# Side-chain swaps in a nanobody designed against a PAS domain-containing protein

The target was a PAS domain-containing protein.

Target sequence: MEEVCEQLKPILEESEQAIYVYLDDDHKICNKKFASLLGYSSAMEWSEIQESLLDTCVEDDGSRETLVSAYQNAVESFTGSCIDVTWKKKNGNNVKTKLILVPYIYNNHLFALHFVSKD

Starting nanobody, numbered sequentially along the chain: QVKLQESGGGLVQPGESLTLSCAVSVRYFSAYNLGWYRQAPGKQREMVASIDVFGYKKYLDSVKGRFTVSRDNTKNTVKLQMNSLKPEDTAIYYCNADTYRRGELYEYWGQGTQVTVSS

Predicted complex (target, then binder):
């Protein structure tokens, strides 16, 4: 999985948008812009959360269900989508966003890039 | 072709533990929500535990604190740890997997494994 993280590093570091990625082995990474959007002090702090991030970072069942189905469709059908998600920040406040999911394959790993924009 | 194969069922005494395992033969296991359902004679099938693609878990109220669901995306397995078993947990337990593909829900079931908790 380290090769996937190194492959994604230029995209994560250079993007003006918040980005996070769930990998197919349940590891996750993000850029600083995404961590800051949710009120975390670093990308590392967010990436090292042991509990389910969608339980800790997503406020409502509707947003969870939408994220799950969009991710499934991205991987199973190699299809991008645009969805709305309400996040719960570290301080407990909510932030509404639009996400663009883009399926990505590298070295037989198939997952989705999540580009996140504040509403 | 999607195949689900349960193992680990058996006859136990009240208060004992069992671990159910399900091997899931799919191309992209990381895209599947996974769950355990049970059906006792004369009753409708009920969800016991589920774990989605991002690790978010749900449990039937009567098993909370006793049962734990987990997934291993590197081994394509979902497990149900059942502690403090009671006679009312006696049922056939089914592994379930679902995904979205091209905007449609696809759901798959295993053959089931019998769990019997003697009185």
């Amino acid at each position: 999985m380290e090769e996937v993280c190194e492959q994604l590093k230029p995209i994560l570091e250079e993007s003006e948008q918040a980005i996070y990625v769930y990998l197919d082995d349940d590891h996750k990474i993000c850029n600083k812009k995404f961590a800051s959007l949710l009120g975390y002090s670093s990308a590392m702090e967010w990436s090292e959360i042991q509990e389910s991030l969608l339980d800790t970072c997503v406020e409502d069942d509707g947003s969870r269900e939408t994220l799950v189905s969009a991710y499934q469709n991205a991987v199973e059908s190699f299809t991008g989508s645009c969805i709305d998600v309400t996040w719960k920040k570290k301080n407990g406040n909510n932030v509404k966003t639009k996400l663009i999911l883009v399926p990505y394959i590298y070295n037989n790993h198939l997952f989705a890039l999540h580009f996140v924009s504040k509403d | 072709q999607v195949k689900l194969q349960e193992s680990g069922g058996g006859l136990v005494q009240p208060g004992e533990s069992l671990t159910l395992s399900c091997a899931v033969s799919v191309r992209y296991f990381s895209a599947y929500n996974l769950g355990w359902y049970r059906q006792a004679p004369g009753k409708q099938r009920e969800m016991v535990a589920s774990i989605d693609v991002f690790g978010y878990k749900k449990y039937l109220d009567s098993v909370k604190g006793r049962f734990t669901v987990s997934r291993d995306n590197t081994k394509n397995t979902v497990k149900l740890q059942m502690n403090s078993l009671k006679p009312e947990d006696t049922a056939i337990y089914y592994c379930n997997a679902d995904t979205y593909r091209r905007g449609e829900l696809y759901e798959y079931w295993g053959q089931g494994t019998q769990v019997t908790v003697s009185s």

All structures and effects on binding were predicted by computation, and none was measured experimentally.

## 1. Y56L

Following Y56L in CDR2, the target was predicted to be bound better than by the starting design, which served as the first reference. The tyrosine had packed only against target D55, whereas leucine also reached target S52 and L54. A compact aliphatic side chain may have fitted more closely beside the target's leucine. This mutant became the reference.

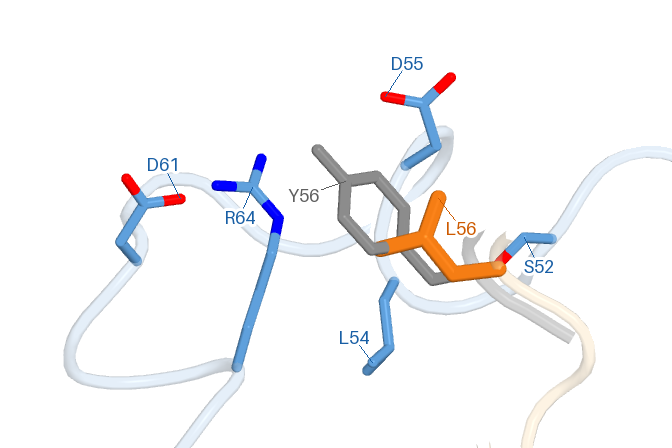
Y56L beside target S52, L54 and D55, with the old side chain in gray, the new one in orange and target residues in blue. Throughout, dashed lines are the polar contacts of just the one model drawn; the discussion ignores those that don't recur across predictions.

## 2. F54Y, Y100R and R102N

F54Y in CDR2 was evaluated with Y100R and R102N in CDR3, and the predicted effect on binding was favorable. Binder Y54 kept the ring's contacts with target Y22, L54, L67, V68 and Y71, a largely hydrophobic pocket, and added a hydrogen bond to target H114. R100 lay against target S69, as the tyrosine had. N102 retained the backbone hydrogen bonds to target N73 and S77 and formed another bond to S77.

Nearby, binder V53 gained contact with target Y71, while L56 lost target S52. The new hydrogen bonds could explain the gain, but no single swap could be credited. All three were carried into the new reference.

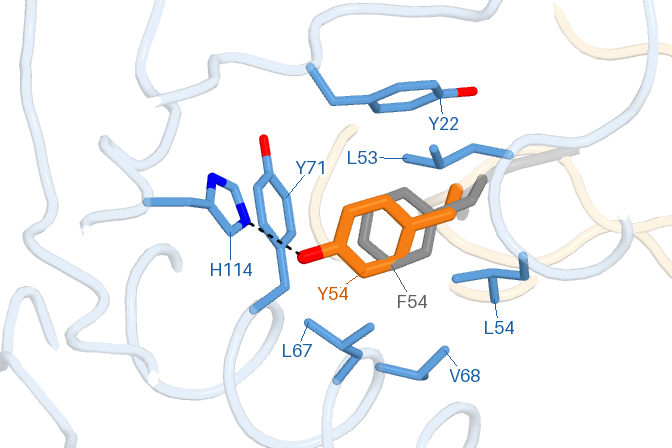
F54Y among target Y22, L54, L67, V68, Y71 and H114.

## 3. Y54F

For the Y54F mutant, binding was expected to be on par with that of the reference. Removing the hydroxyl eliminated the hydrogen bond to target H114, but the ring still touched the same five pocket residues. Its backbone bonded to target S52 instead of Y22, and binder V53 lost target Y71. The hydroxyl thus appeared dispensable, suggesting that the preceding gain owed more to the CDR3 swaps. The reference kept Y54.

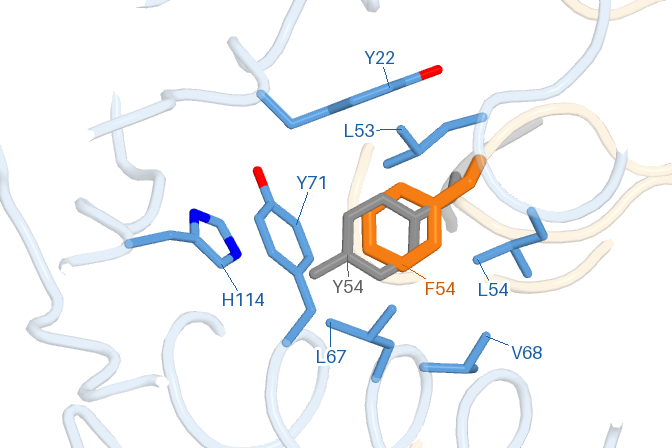
Y54F with target Y22, L54, V68, Y71 and H114.

## 4. Y32N, N33Y and V53Y

The mutant combining Y32N and N33Y in CDR1 with V53Y in CDR2 was predicted to bind far less strongly than the reference. The two CDR1 positions lost what little target contact they had. Binder V53 had rested on target V68, Y71 and Q72, whereas tyrosine left V68 and extended along the helix to V75 and E76, hydrogen bonding to the latter.

The nanobody shifted, and its A31 lost a backbone hydrogen bond to target Q72. Excess bulk at position 53 was a plausible cause, although it was not isolated. The swaps were discarded.

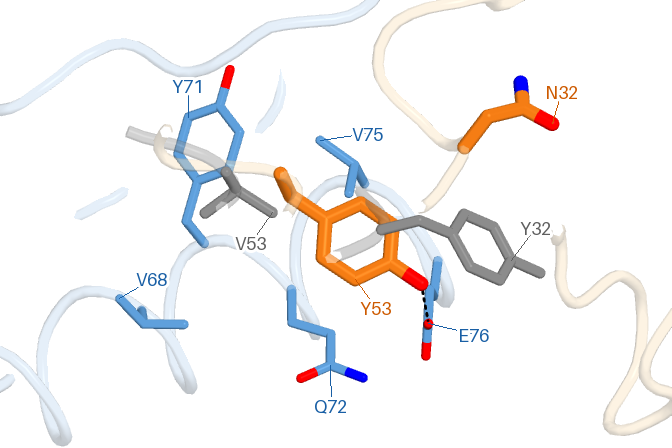
V53Y and Y32N near target V68, Y71, Q72, V75 and E76.

## 5. S30A

After S30A in CDR1, the target was predicted to be bound less well than by the reference. Serine had only grazed target Y71, V75 and L110, while alanine packed against target D24. Placing a methyl group beside a carboxylate may have been a poor exchange for a hydroxyl, but the contacts gave no clear explanation. S30 was retained.

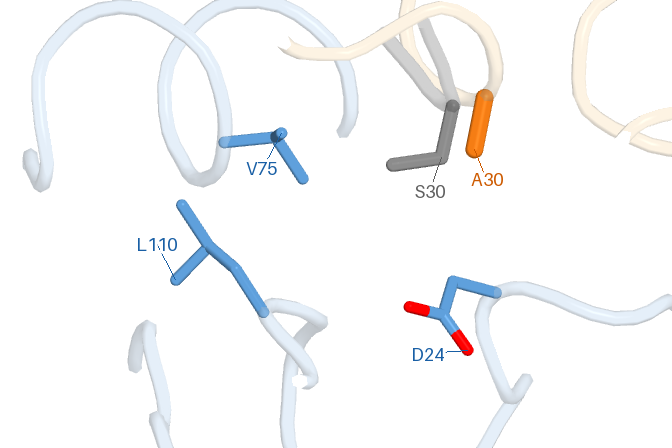
S30A near target D24, V75 and L110.

## 6. N33D and R101K

N33D in CDR1 and R101K in CDR3 were assessed together, and the computed effect was strongly unfavorable. Lysine still touched target E76 but did not reproduce the arginine's salt bridge, perhaps for lack of the longer, forked guanidinium end. Binder position 33 remained in marginal contact with target V68 and Q72, now carrying a negative charge with no evident partner. Either swap could have contributed, and the reference was unchanged.

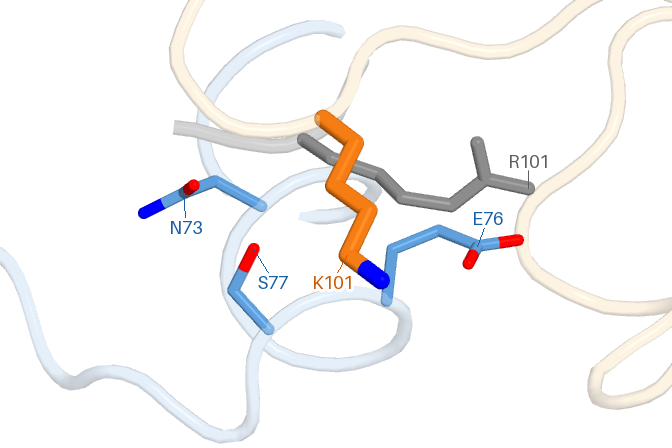
R101K beside target N73, E76 and S77.

## 7. L56M

With L56M, modelled binding was about level with that of the reference. Methionine preserved the packing against target L54 and D55 and also reached R64. The site seemed to accept either aliphatic side chain, with no evident benefit from the extra reach. L56 stayed in place.

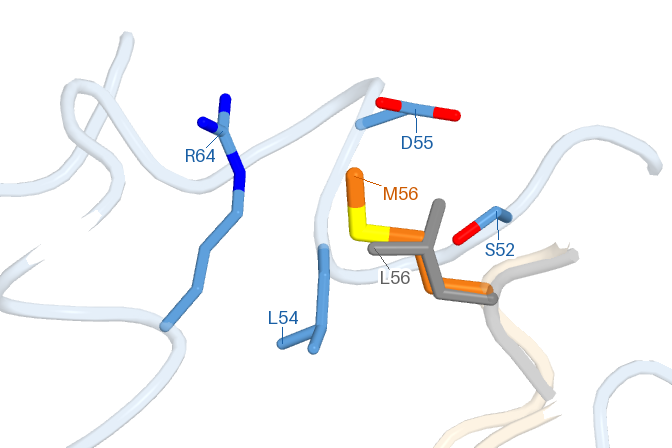
L56M with target S52, L54, D55 and R64.

## 8. V53R, Y54I and L56E

The V53R, Y54I and L56E mutant was expected to bind much more weakly than the reference. It could not be placed reliably on the target, so its contacts were unknown. The original CDR2 residues had covered the hydrophobic surface around target L54, V68 and Y71. Introducing two charges while removing the aromatic ring probably spoiled that match. None of the swaps was kept.

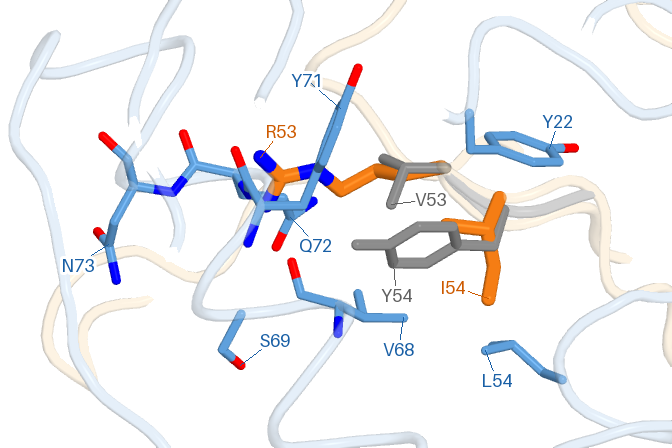
Y54I and V53R laid onto the reference pose, near target Y22, L54, V68, Y71 and Q72.

## 9. V53M and D98N

Following V53M in CDR2 and D98N in CDR3, the target was predicted to be bound far worse than by the reference. Methionine exchanged contact with target V68 for V75, and the nanobody moved. Binder positions 31 and 98 both lost their backbone hydrogen bonds to target Q72. The resemblance to mutant 4 suggested limited room at position 53, although D98N could also have been responsible. The reference stood.

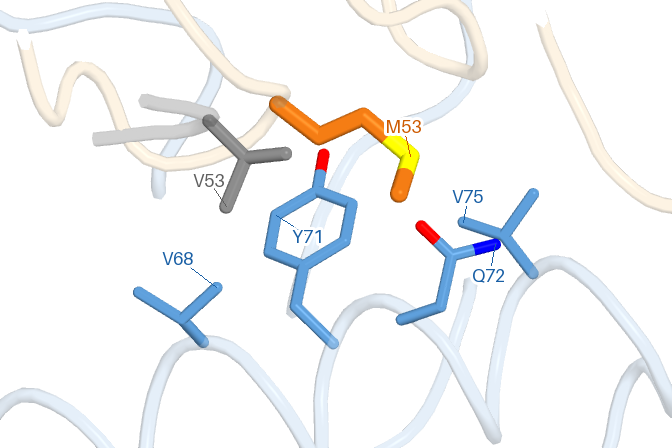
V53M against target V68, Y71, Q72 and V75.

## 10. Y54F, D98N and N102R

Y54F, D98N and N102R were evaluated as a set, and the prediction was strongly unfavorable. Binder N98 lost the backbone hydrogen bond to target Q72, F54 lost the bond to target H114, and R102 kept its backbone bonds but lacked the additional one to target S77. Because Y54F alone had been neutral, the two CDR3 swaps were the likelier source of the decline. The set was not adopted.

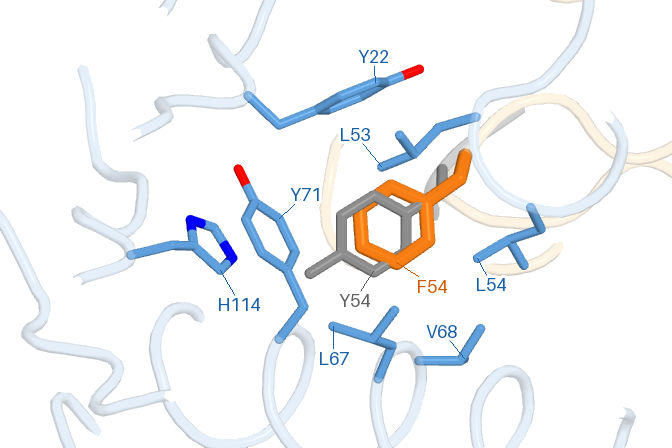
Y54F surrounded by target Y22, L54, L67, Y71 and H114.

## 11. A31S, Y54V and L56Y

For the A31S, Y54V and L56Y mutant, binding was expected to be far weaker than that of the reference. Valine touched target L54, V68 and Y71 but no longer reached Y22, L67 or H114, consistent with an underfilled pocket. Binder Y56 made no stable contact, and S31 retained only target V75. The pose changed, and both backbone hydrogen bonds to target Q72 disappeared. All three swaps were dropped.

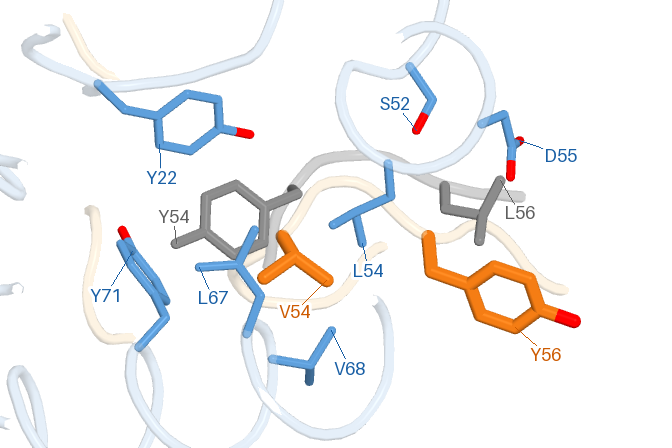
Y54V and L56Y near target Y22, L54, D55, V68 and Y71.

## 12. Y28L and L56I

The mutant pairing Y28L in CDR1 with L56I was predicted to bind far less strongly than the reference, and no dependable pose emerged. Binder Y28 had lain against target V75 and L110, and L56 against target L54 and D55. Loss of aromatic surface or an awkward fit of the β-branched isoleucine may have mattered, but the two could not be distinguished. The reference was retained.

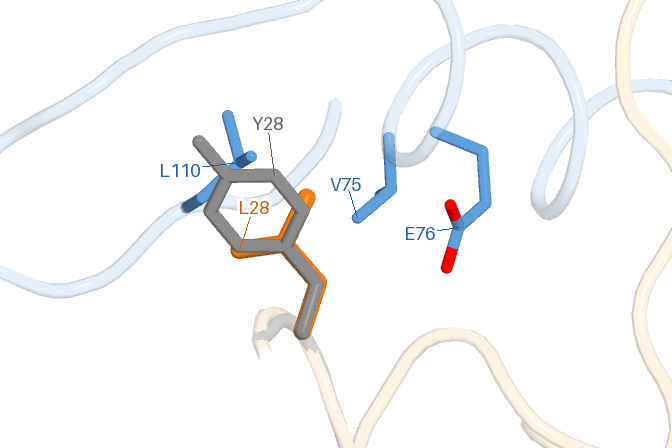
Y28L laid onto the reference pose, beside target V75, E76 and L110.

## 13. Y54F, L56Y and D98E

After Y54F, L56Y and D98E, the target was expected to be bound much less well than by the reference. Binder F54 stayed in the pocket without the bond to target H114, Y56 packed against target L54, D55 and R64, and E98 kept the backbone bond to target Q72. These contacts did not explain so large a decline. Tyrosine at position 56 had already compared poorly with leucine, and the longer acid at 98 may have added strain. The mutant was set aside.

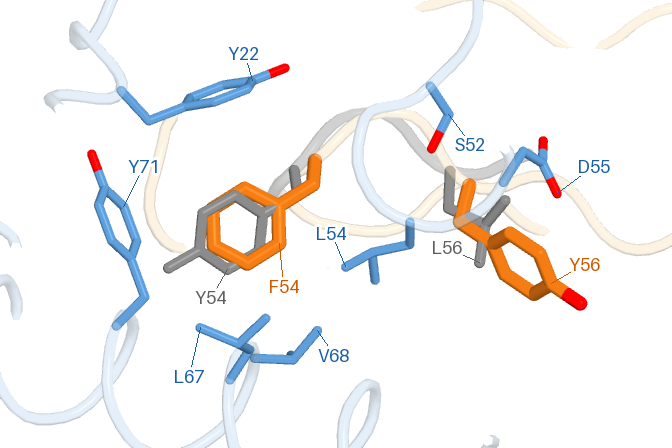
Y54F and L56Y with target Y22, S52, L54, D55 and Y71.

## 14. D98Y and R101M

The CDR3 swaps D98Y and R101M were assessed jointly, and the modelled effect was unfavorable. Tyrosine made no lasting target contact, and uncharged methionine could not form the salt bridge to target E76. The nanobody was displaced, with its A31 losing target Q72 and E76. Loss of these polar anchors probably loosened its hold on the helix. Neither swap was carried forward.

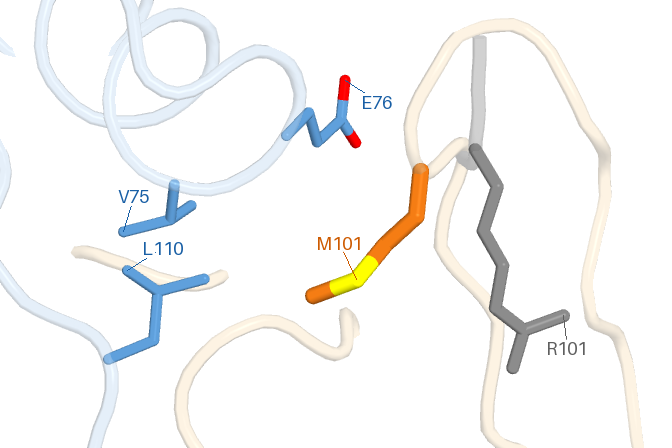
R101M near target V75, E76 and L110, with the reference binder laid onto the new pose.

## 15. D52M

For D52M in CDR2, predicted binding was weaker than that of the reference. Both side chains packed against target V68. Binder L56 gained a backbone hydrogen bond to target S52, and R100 gained contact with target Q72, so the contacts did not account for the loss. Aspartate may have helped to shape the loop, and it was kept.

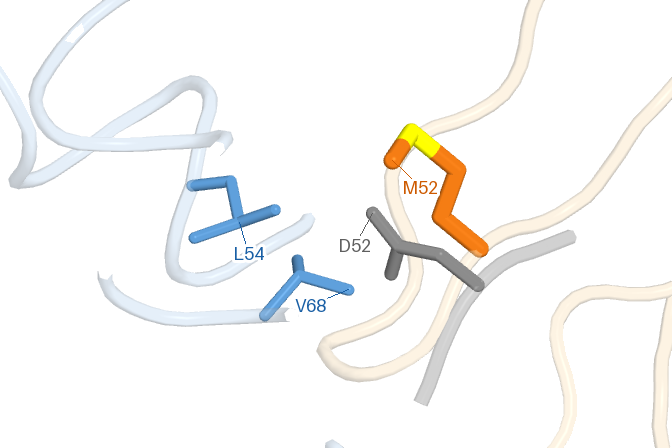
D52M beside target L54 and V68.

## 16. Y28W and G103D

The mutant with Y28W in CDR1 and G103D in CDR3 was predicted to bind more strongly than the reference. Tryptophan gave up target V75, kept L110 and spread across I105, N108 and H109. Binder D103 preserved the backbone hydrogen bond to target N73 and added another to the same residue, while A31 lost target V75. The broader ring and the new hydrogen bond acceptor could each have helped. This mutant became the reference.

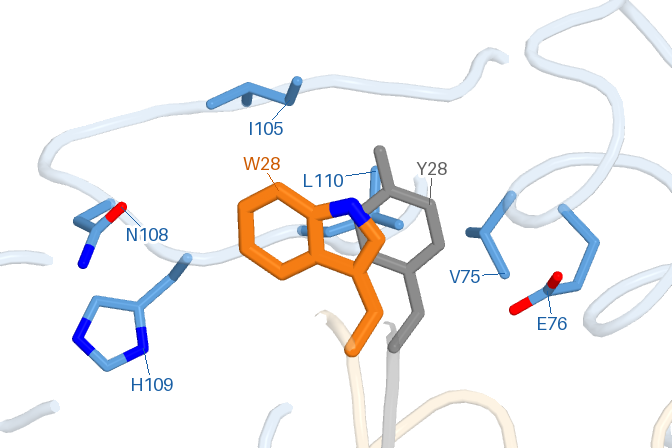
Y28W with target V75, I105, N108, H109 and L110.

## Final design and interface preferences

Mutant 16 was the best design overall, with a confidently modelled interface and far better predicted binding than the start. It carried Y28W, F54Y, Y56L, Y100R, R102N and G103D.

Final sequence: QVKLQESGGGLVQPGESLTLSCAVSVRWFSAYNLGWYRQAPGKQREMVASIDVYGLKKYLDSVKGRFTVSRDNTKNTVKLQMNSLKPEDTAIYYCNADTRRNDELYEYWGQGTQVTVSS

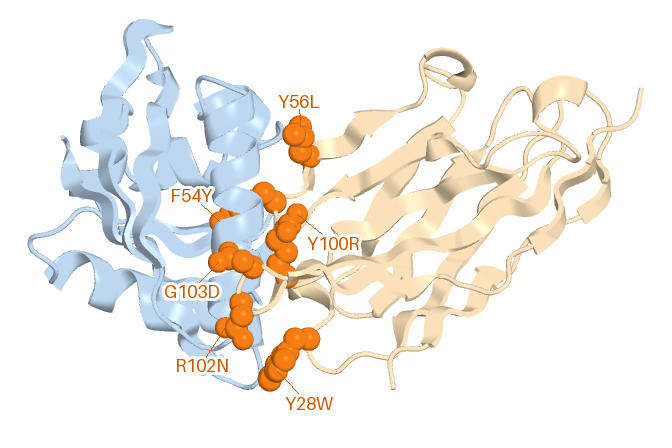
The final complex, with the target in pale blue, the binder in pale orange and side chains that differ from the start as orange spheres.

In CDR2, the predictions favored tyrosine or phenylalanine at position 54, filling the pocket lined by target Y22, L54, L67, V68 and Y71. They favored a small valine at binder position 53, leucine or methionine at 56, and aspartate over methionine at 52. In CDR1, the preferred combination was a broad aromatic at 28 against the target patch from I105 to L110, serine at 30 and alanine at 31. In the final model, S30 hydrogen bonded to the backbone of target L110.

Along the target helix from Q72 to S77, the predictions favored polar anchors: backbone bonds from binder A31 and D98 to Q72, an arginine at 101 paired with E76, and short hydrogen-bonding side chains at 102 and 103 facing S77 and N73. They argued against enlarging binder position 53, replacing the ring at 54 with an aliphatic group, adding charges to the hydrophobic face of CDR2, or replacing D98 or R101, although each of these cautions rested on mutants with several swaps.